A glutamate on an exposed helix was the most distinctive feature of this site, a negative charge ringed by greasy and aromatic side chains. It belonged to a GNAT family acetyltransferase from Eubacteriales, or perhaps to one domain of it. The binder was a nanobody, a single antibody domain that reaches its target mainly through three loops, CDR1, CDR2 and CDR3. Every structure described here was predicted, and the verdicts on binding came from scoring the interfaces in those predictions, not from any experiment.

The target sequence: MIERTDIFNINFYKKERFHGSYKGMHYRIEKYEPEEGDTVLRVTVWPGPYNFDTTPDEQKNCASYPFTEDGLTQVCDHLNEFYAAHFCN

The starting nanobody: QVQLVESGGGLVQAGGSLRLSCAASRSDLRINAMGWYRQAPGKQRELVADIFRSGYTNYADSVKGRFTIARDNAKNTAYLQMNSLKPEDTAVYYCNAAIITRRFERLWGQGTQVTVSS

This is the structural model for those sequences.
Amino acid sequence: MIERTDIFNINFYKKERFHGSYKGMHYRIEKYEPEEGDTVLRVTVWPGPYNFDTTPDEQKNCASYPFTEDGLTQVCDHLNEFYAAHFCN
Amino acid sequence: QVQLVESGGGLVQAGGSLRLSCAASRSDLRINAMGWYRQAPGKQRELVADIFRSGYTNYADSVKGRFTIARDNAKNTAYLQMNSLKPEDTAVYYCNAAIITRRFERLWGQGTQVTVSS
């Protein structure tokens, strides 16, 4: 399963984004600044084998969480729940 | 052992509505995702909708805008409100639960027939 420490702390995401994978599930975590509202963490999940830019948008599933350490804990839970529900067989 | 208890299926005319329910037999168990898959005769089982403990939802494109999934975490129960039903929604609907402990586990209900007549 994906551990909270595998995805770095909030200071990393102030300047960087992270792409990882877990047993066929690809994901990207990044800062997102919507036109209206607060800055959030956006997590995107998609099946392999292609990277984010090559993968069709209809295969991507997005969620947003607060731009905080608690938000990253929620991102980690989301990734494991998504894996359990859609990829684990 | 945990069982999924399903209810709410049946026969309805096109354009009608049905509400499916799925309750886990233990309310003290942390269930990470609950939802429904469906299987029509001669077709593969497909995701209809699911909902994570956080409230995050996923819907099949064919049901978006017509179906709504919700859950009551205190009762470990999920509900699928199915509106604007079409004959192509006819299938057996299977409740599913995903549980994360030290490993990933899945539970399946026995299935509920939904039949939509034209």

Residues were counted straight along each chain, not by an antibody numbering scheme. The glutamate was Glu81 of the target. In the starting model, the binder's Asn32 (CDR1), Phe52 (CDR2) and Ile100 (CDR3) all packed against it. To one side, Tyr56 in CDR2 lay over the target's Cys62, Ala63, His78 and Phe82, while Asp50 hydrogen-bonded to His86. On the other side, Phe104 in CDR3 filled a pocket lined by Met1, Tyr22, Asn80, Tyr83, Ala84 and Cys88, and the side chain of Arg106 hydrogen-bonded to the backbone of Ala84 and Ala85. Each step below was judged against the best design up to that point, called the parent sequence.

The first step was F52L, in CDR2. Phe52 had packed on the target's His78, Glu81 and Phe82. The mutant was inferior by the score, and its predicted placement was not reliable enough to read contacts from. Leucine is greasy but has no aromatic ring, which may have weakened the packing beside His78 and Phe82.

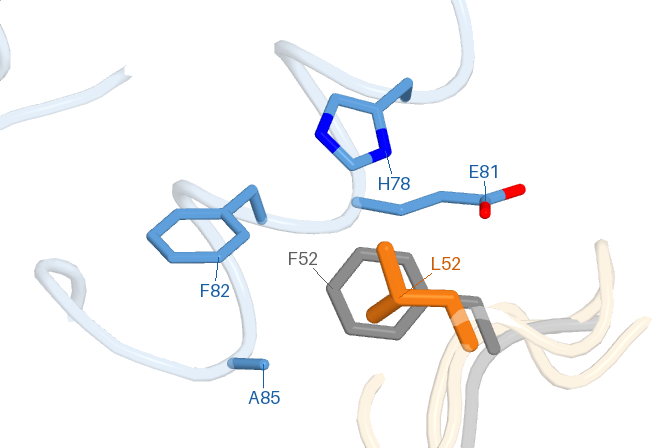
In this close-up of F52L, the old side chain is gray, the new one orange, and the target's His78, Glu81, Phe82 and Ala85 blue. The close-ups each come from a single predicted structure, whose polar contacts are dashed; only those that persist from model to model count as bonds in the text.

Next came I100Y in CDR3. Ile100 had been in contact with four target residues: Met1, Asn80, Glu81 and Ala84. By the score, this mutant was far inferior to the parent sequence, and the model gave no dependable placement. Tyrosine is much larger than isoleucine, so crowding was a plausible cause.

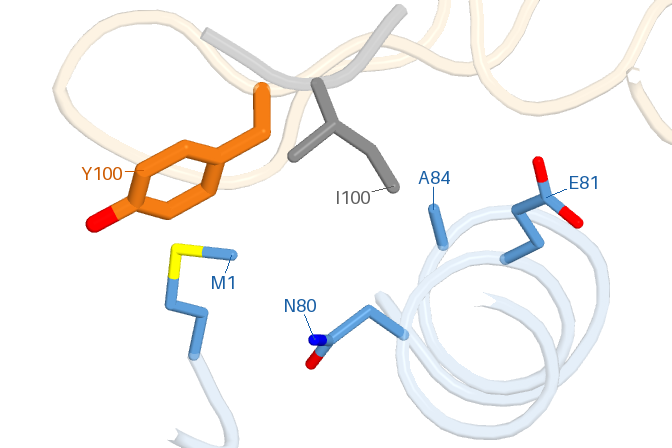
This close-up shows I100Y beside the target's Met1, Asn80, Glu81 and Ala84.

The third step tried I100M at the same place, against the same four neighbors. It too proved far inferior by the score, again without a pose to trust. Methionine is greasy like isoleucine but longer and more flexible, so shape may have mattered here as well as greasiness.

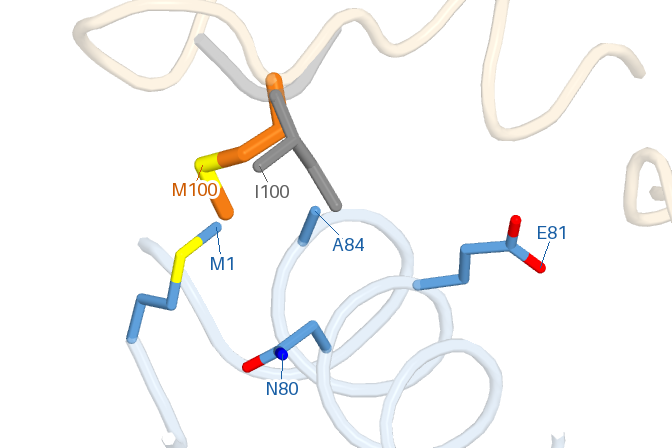
This close-up shows I100M beside the target's Met1, Asn80, Glu81 and Ala84.

The fourth step joined two loops: Y56N + R106K. Tyr56 had packed on Cys62, Ala63, His78 and Phe82, and its side chain hydrogen-bonded to the backbone of Cys62. Arg106 had held the backbone of Ala84 and Ala85. The pair was inferior by the score, with no trustworthy contacts to inspect. Asparagine could not replace the tyrosine's aromatic surface, but the two mutations came together and neither could be blamed alone.

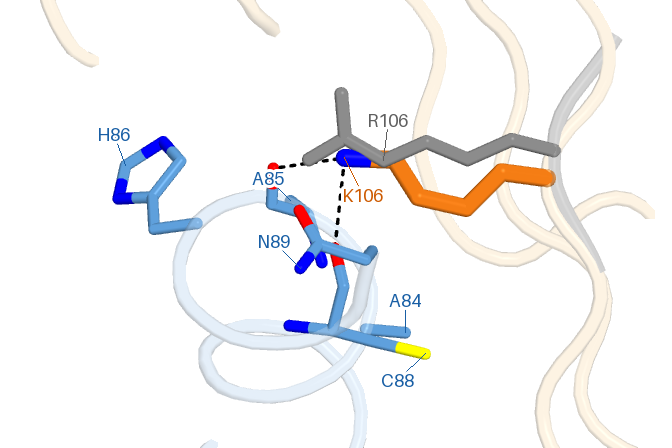
This close-up shows R106K near the target's Ala84, Ala85, His86, Cys88 and Asn89.

The fifth step kept the first half of that pair and changed the second: Y56N + R106G. The same contacts of Tyr56 and Arg106 were at stake. This version was far inferior by the score, and its placement was also unreliable. Since only residue 106 differed from the step before, lysine was evidently tolerated better there than glycine, perhaps because glycine has no side chain with which to reach the target.

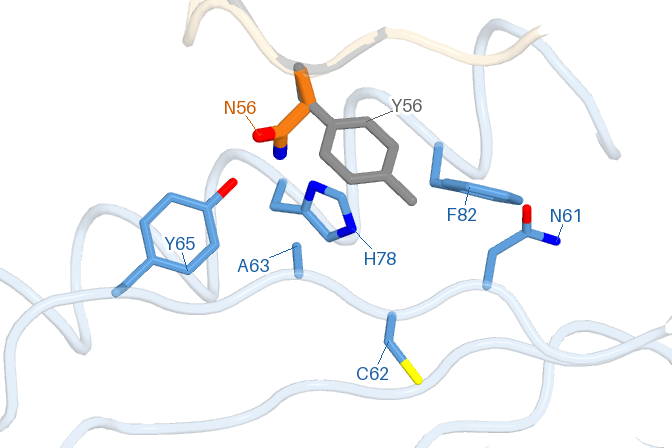
This close-up shows Y56N, laid onto the earlier design's pose, near the target's Asn61, Cys62, Ala63, Tyr65, His78 and Phe82.

The sixth step was N32L, in CDR1, where Asn32 had packed on Glu81 alone. The mutant was superior by the score and became the new parent sequence, so Leu32 was carried forward. Leu32 packed on both Glu81 and Ala84, and its greasy side chain probably suited the alanine better than a polar one. Elsewhere, Phe52 added contact with Ala85 and Ser54 gained a hydrogen bond to Glu81, while Tyr37 lost its bond to the backbone of Ala85 and Ile100 let go of Met1 and Asn80.

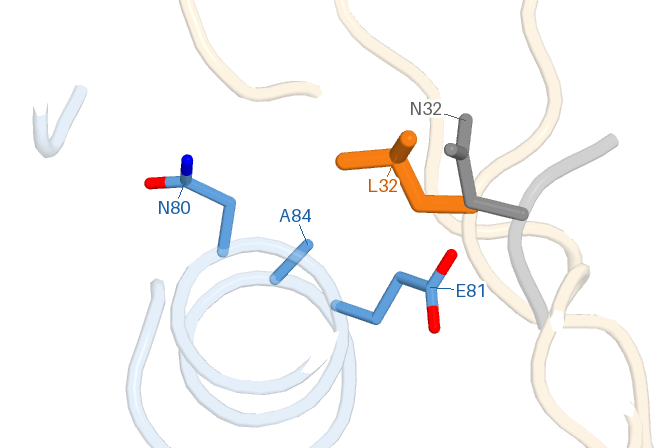
This close-up shows N32L beside the target's Asn80, Glu81 and Ala84.

The seventh step, S54T, altered the CDR2 serine that now hydrogen-bonded to Glu81. By the score, the mutant was level with the parent sequence, which therefore stayed as it was. Thr54 kept a bond to Glu81, added one to Tyr65, and packed on Tyr65 and Asp77. Threonine keeps serine's hydroxyl and adds a methyl group, which fits the extra packing, though the added contacts brought no predicted gain.

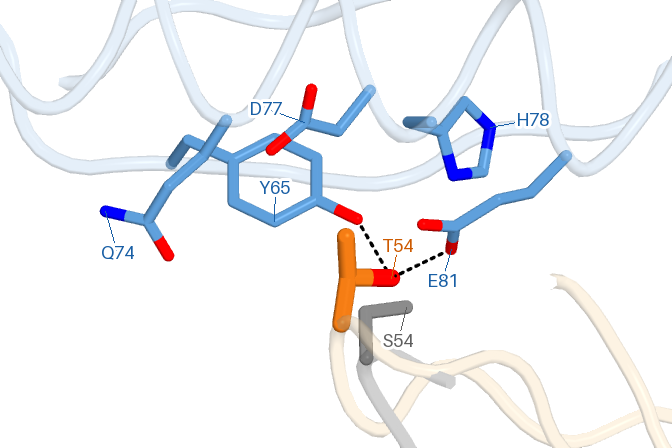
This close-up shows S54T among the target's Tyr65, Gln74, Asp77, His78 and Glu81.

The eighth step was D50Y + A98Y. Asp50 had hydrogen-bonded to His86, and the small Ala98 in CDR3 had rested on Ala84. The double mutant fell far below the parent sequence, inferior by a wide margin in the score, and left no reliable pose. Two bulky rings had replaced two smaller side chains, so crowding was likely, but the step could not show which one did the harm.

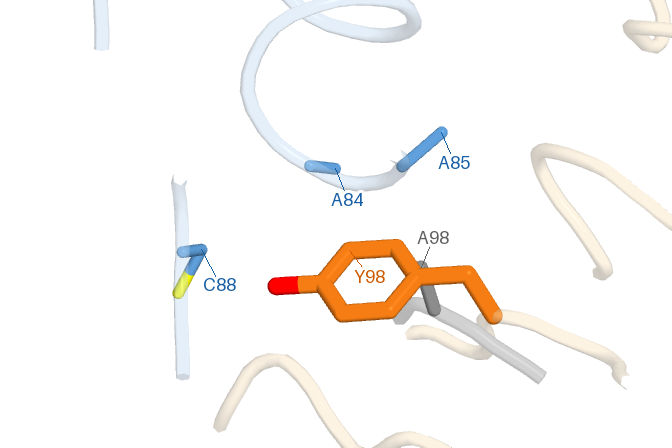
This close-up shows A98Y beside the target's Ala84, Ala85 and Cys88.

In the ninth step, D50E + F52V, Asp50 still bonded to His86, and Phe52 packed on His78, Glu81, Phe82 and Ala85. The outcome was far inferior by the score, once more without a dependable placement. Glutamate kept the negative charge but was longer, and valine was smaller and not aromatic; either change could have contributed.

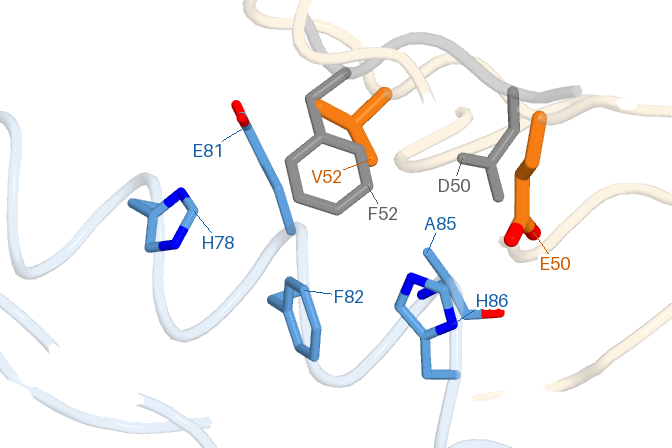
This close-up shows F52V and D50E near the target's His78, Glu81, Phe82, Ala85 and His86.

The tenth step was R53S + S54T, two neighbors in CDR2. Arg53 had made only slight contact with Glu81, while Ser54 hydrogen-bonded to it. The pair was far superior by the score, and both mutations passed into the parent sequence. Ser53 now bonded to Glu81 through both its backbone and its side chain, while Thr54 bonded to Tyr65 and packed on Tyr65 and Gln74. Arg30 in CDR1 also formed a salt bridge with Asp77, and the backbone of Ala33 bonded to Glu81. S54T alone had made no difference, so the gain needed R53S, either by itself or in combination; a small polar residue may simply have sat closer to the glutamate.

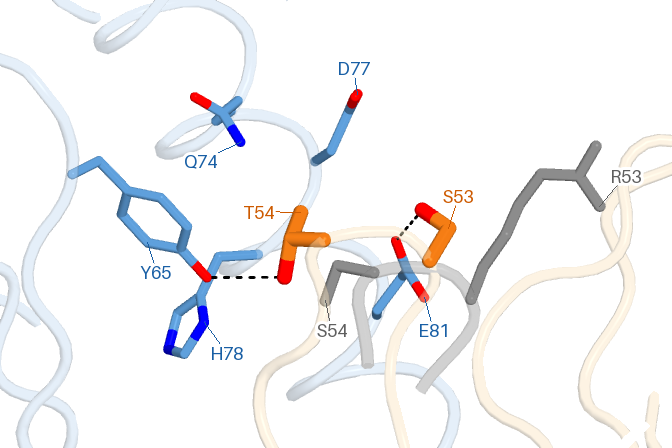
This close-up shows S54T and R53S among the target's Tyr65, Gln74, Asp77, His78 and Glu81.

The eleventh step was L32F. Leu32 now packed on Glu81 only, having lost Ala84 in the previous change. The mutant was inferior by the score, even though Phe32 touched both Asn80 and Glu81. The contacts did not explain the drop; the larger ring may have fitted less comfortably.

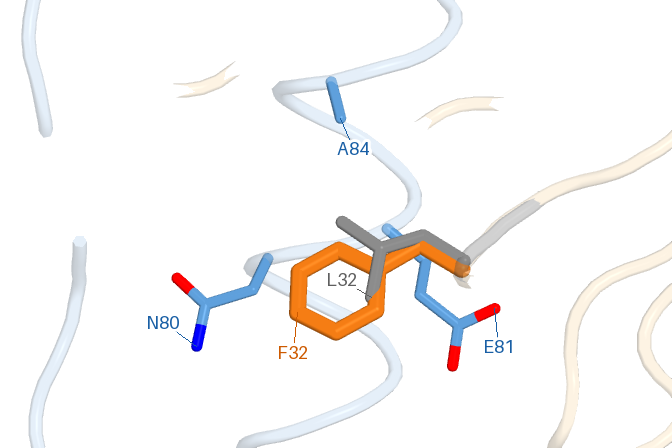
This close-up shows L32F beside the target's Asn80, Glu81 and Ala84.

The twelfth step returned to F52L, this time in the improved parent sequence, where Phe52 packed on His78, Glu81 and Phe82. Again it was inferior by the score. Leu52 touched the same three residues, but the Ala33 backbone bond to Glu81 disappeared. Contact with the right neighbors was not enough, which again hinted at a need for an aromatic ring.

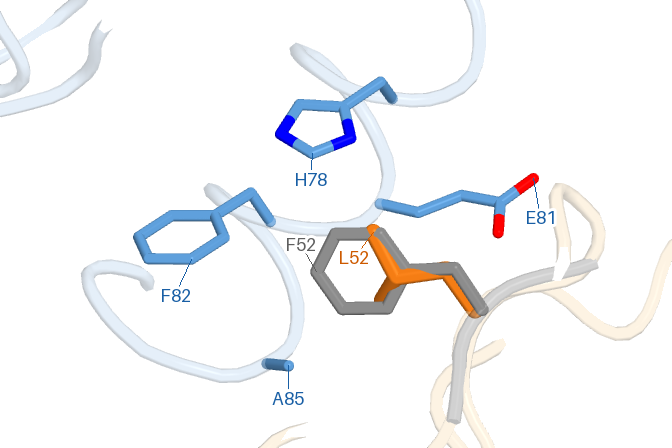
This close-up shows F52L near the target's His78, Glu81, Phe82 and Ala85.

The thirteenth step was T54S + Y56G. Thr54 had bonded to Tyr65 and packed on Tyr65 and Gln74; Tyr56 had packed on Ala63, His78 and Phe82. The pair was far inferior by the score, and the pose could not be trusted. Glycine removed the whole aromatic side chain, a likely source of trouble, though T54S may have added to it.

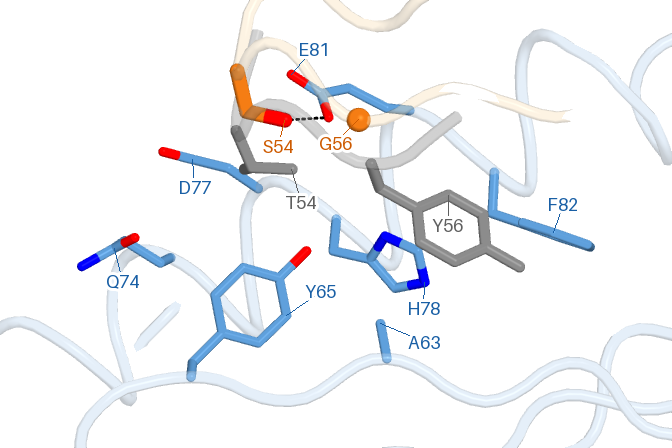
This close-up shows T54S and Y56G near the target's Ala63, Tyr65, Gln74, Asp77, His78, Glu81 and Phe82.

The fourteenth step was F52L + F104L. Phe52 had its usual three partners, and Phe104 packed on Met1, Asn80, Tyr83 and Ala84. The double mutant was far inferior by the score, a deeper loss than F52L alone had caused in this same parent sequence, so F104L evidently made matters worse. Leu104 kept Ala84 and gained Cys88 but lost the other three, as might be expected of a smaller side chain in a roomy pocket.

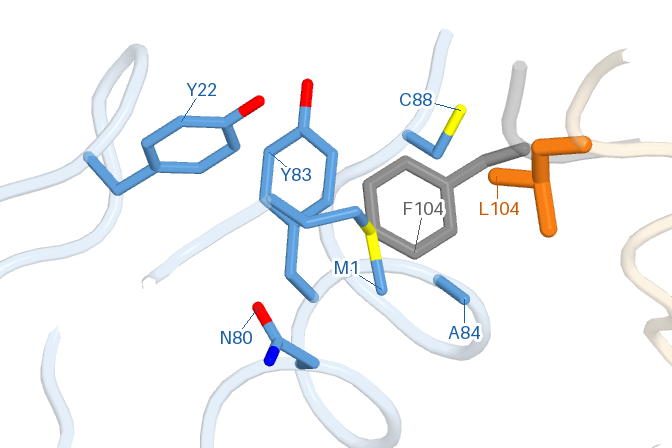
This close-up shows F104L among the target's Met1, Tyr22, Asn80, Tyr83, Ala84 and Cys88.

The fifteenth step, Y56F, removed only a hydroxyl from the residue packed on Ala63, His78 and Phe82. It was neither superior nor inferior by the score, and the parent sequence stayed. Phe56 packed on Asn61, Ala63 and His78. The ring seemed to matter more than the hydroxyl, which made no listed hydrogen bond in this parent.

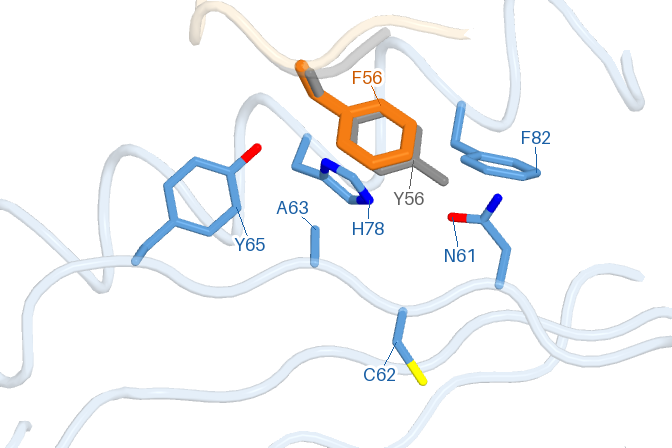
This close-up shows Y56F near the target's Asn61, Cys62, Ala63, Tyr65, His78 and Phe82.

The sixteenth step was Y56G + I100Y. Tyr56 had the same three packing partners, while Ile100 by now made only marginal contact with Met1. The result was far inferior by the score, with no reliable pose. Loss of the ring at 56 was again a reasonable suspect, but the pairing left the effect of Tyr100 unknown.

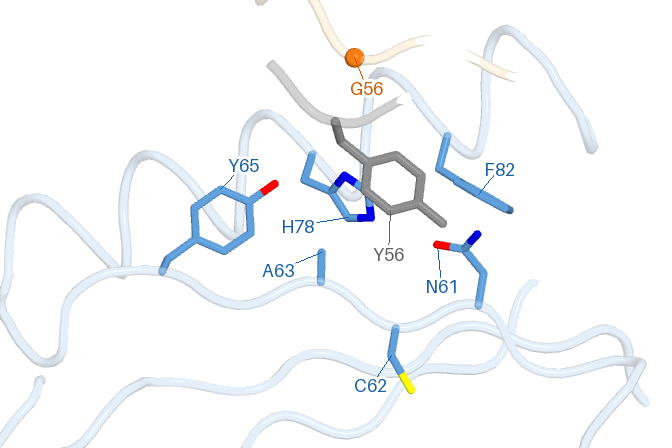
This close-up shows Y56G near the target's Asn61, Cys62, Ala63, Tyr65, His78 and Phe82.

The seventeenth step was D50S + I100V, involving Asp50's hydrogen bond to His86 and Ile100's faint touch on Met1. The pair was inferior by the score. Val100 packed on Met1, but Ser50 held no lasting contact with the target. Losing the charged partner of His86 may have outweighed the gain, although the mutations were not tested apart.

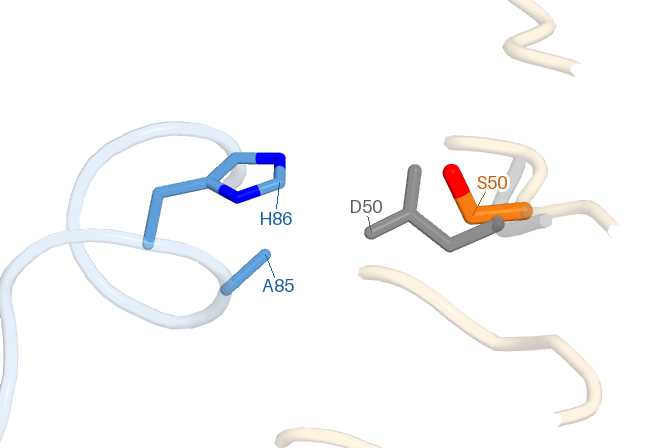
This close-up shows D50S beside the target's Ala85 and His86.

The eighteenth step was R30K + I100Y. Arg30 had formed the salt bridge with Asp77, and Ile100 still barely met Met1. This combination was superior by the score, and both mutations entered the parent sequence. Lys30 preserved the salt bridge and Tyr100 packed on Met1, while Ala98 lost its contact with Ala84. The larger Tyr100 side chain offered more surface to Met1, but credit could not be divided between the two.

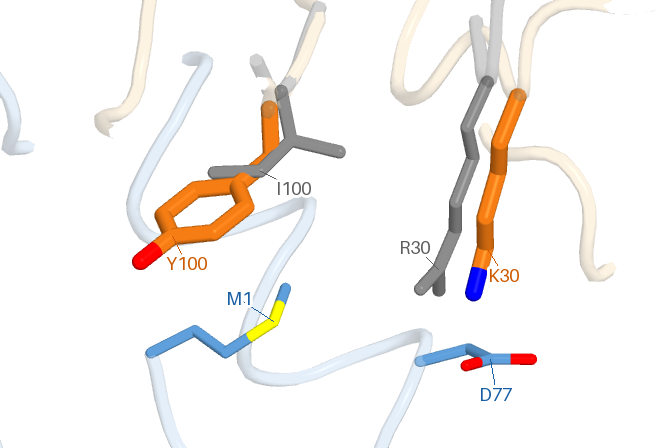
This close-up shows R30K and I100Y beside the target's Asp77 and Met1.

The nineteenth step was F52R + Y56I, which replaced both CDR2 aromatics, Phe52 over His78, Glu81 and Phe82 and Tyr56 over Ala63, His78 and Phe82. It was far inferior by the score and gave no dependable pose. Arginine could in principle attract Glu81, but any such benefit did not make up for losing two aromatic rings together.

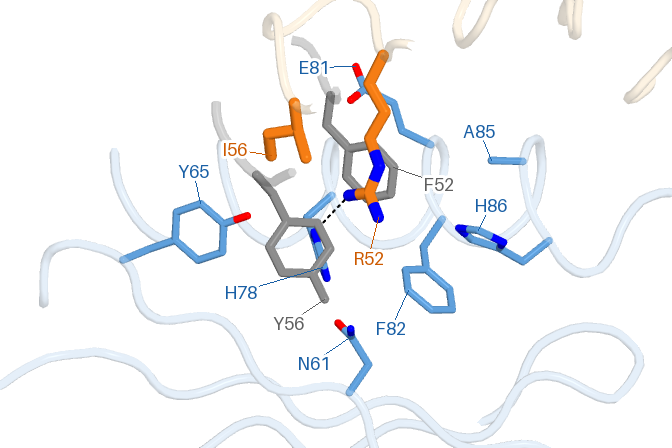
This close-up shows F52R and Y56I near the target's Asn61, Tyr65, His78, Glu81, Phe82, Ala85 and His86.

The best design was therefore the one from the eighteenth step, far superior to the start by the score. It carried R30K, N32L, R53S, S54T and I100Y.

The best nanobody: QVQLVESGGGLVQAGGSLRLSCAASRSDLKILAMGWYRQAPGKQRELVADIFSTGYTNYADSVKGRFTIARDNAKNTAYLQMNSLKPEDTAVYYCNAAIYTRRFERLWGQGTQVTVSS

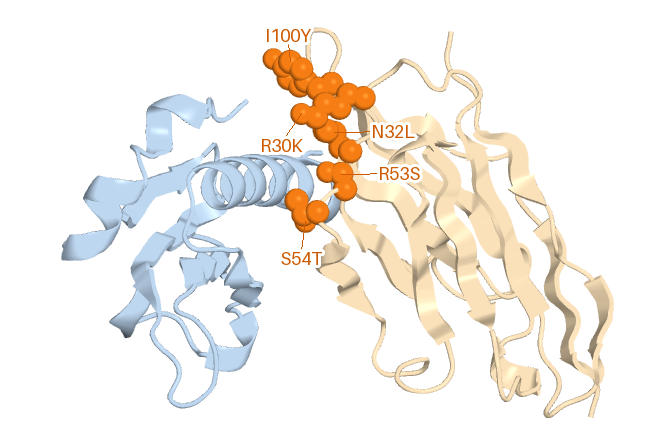
The whole predicted complex shows the target in pale blue and the binder in pale orange, with the side chains that differ from the start as orange spheres.

Taken together, the predictions favored a binder that surrounded Glu81 with small polar groups and framed it with aromatics. At 53, serine did better than arginine when joined with threonine at 54; threonine alone was neutral. Position 52 called for phenylalanine, since leucine lost ground by itself in two parents. Position 56 favored a flat aromatic, tyrosine or phenylalanine, and every version without one fared worse, though always alongside another mutation. Phenylalanine at 104 suited the pocket near Met1 and Tyr83, and leucine deepened a loss there.

At 32, leucine was favored over both asparagine and phenylalanine. A positive charge at 30 matched Asp77, with arginine and lysine both forming the salt bridge. Aspartate at 50, facing His86, and arginine at 106, holding the backbone of Ala84 and Ala85, were best kept, although their replacements were only ever tested in pairs. Position 100 depended on context: tyrosine failed in the starting design yet belonged to a successful pair later, once isoleucine there had lost most of its contacts. The predictions gave reason to avoid trimming the aromatics at 52, 56 and 104, and to retest a rejected mutation after its surroundings had changed.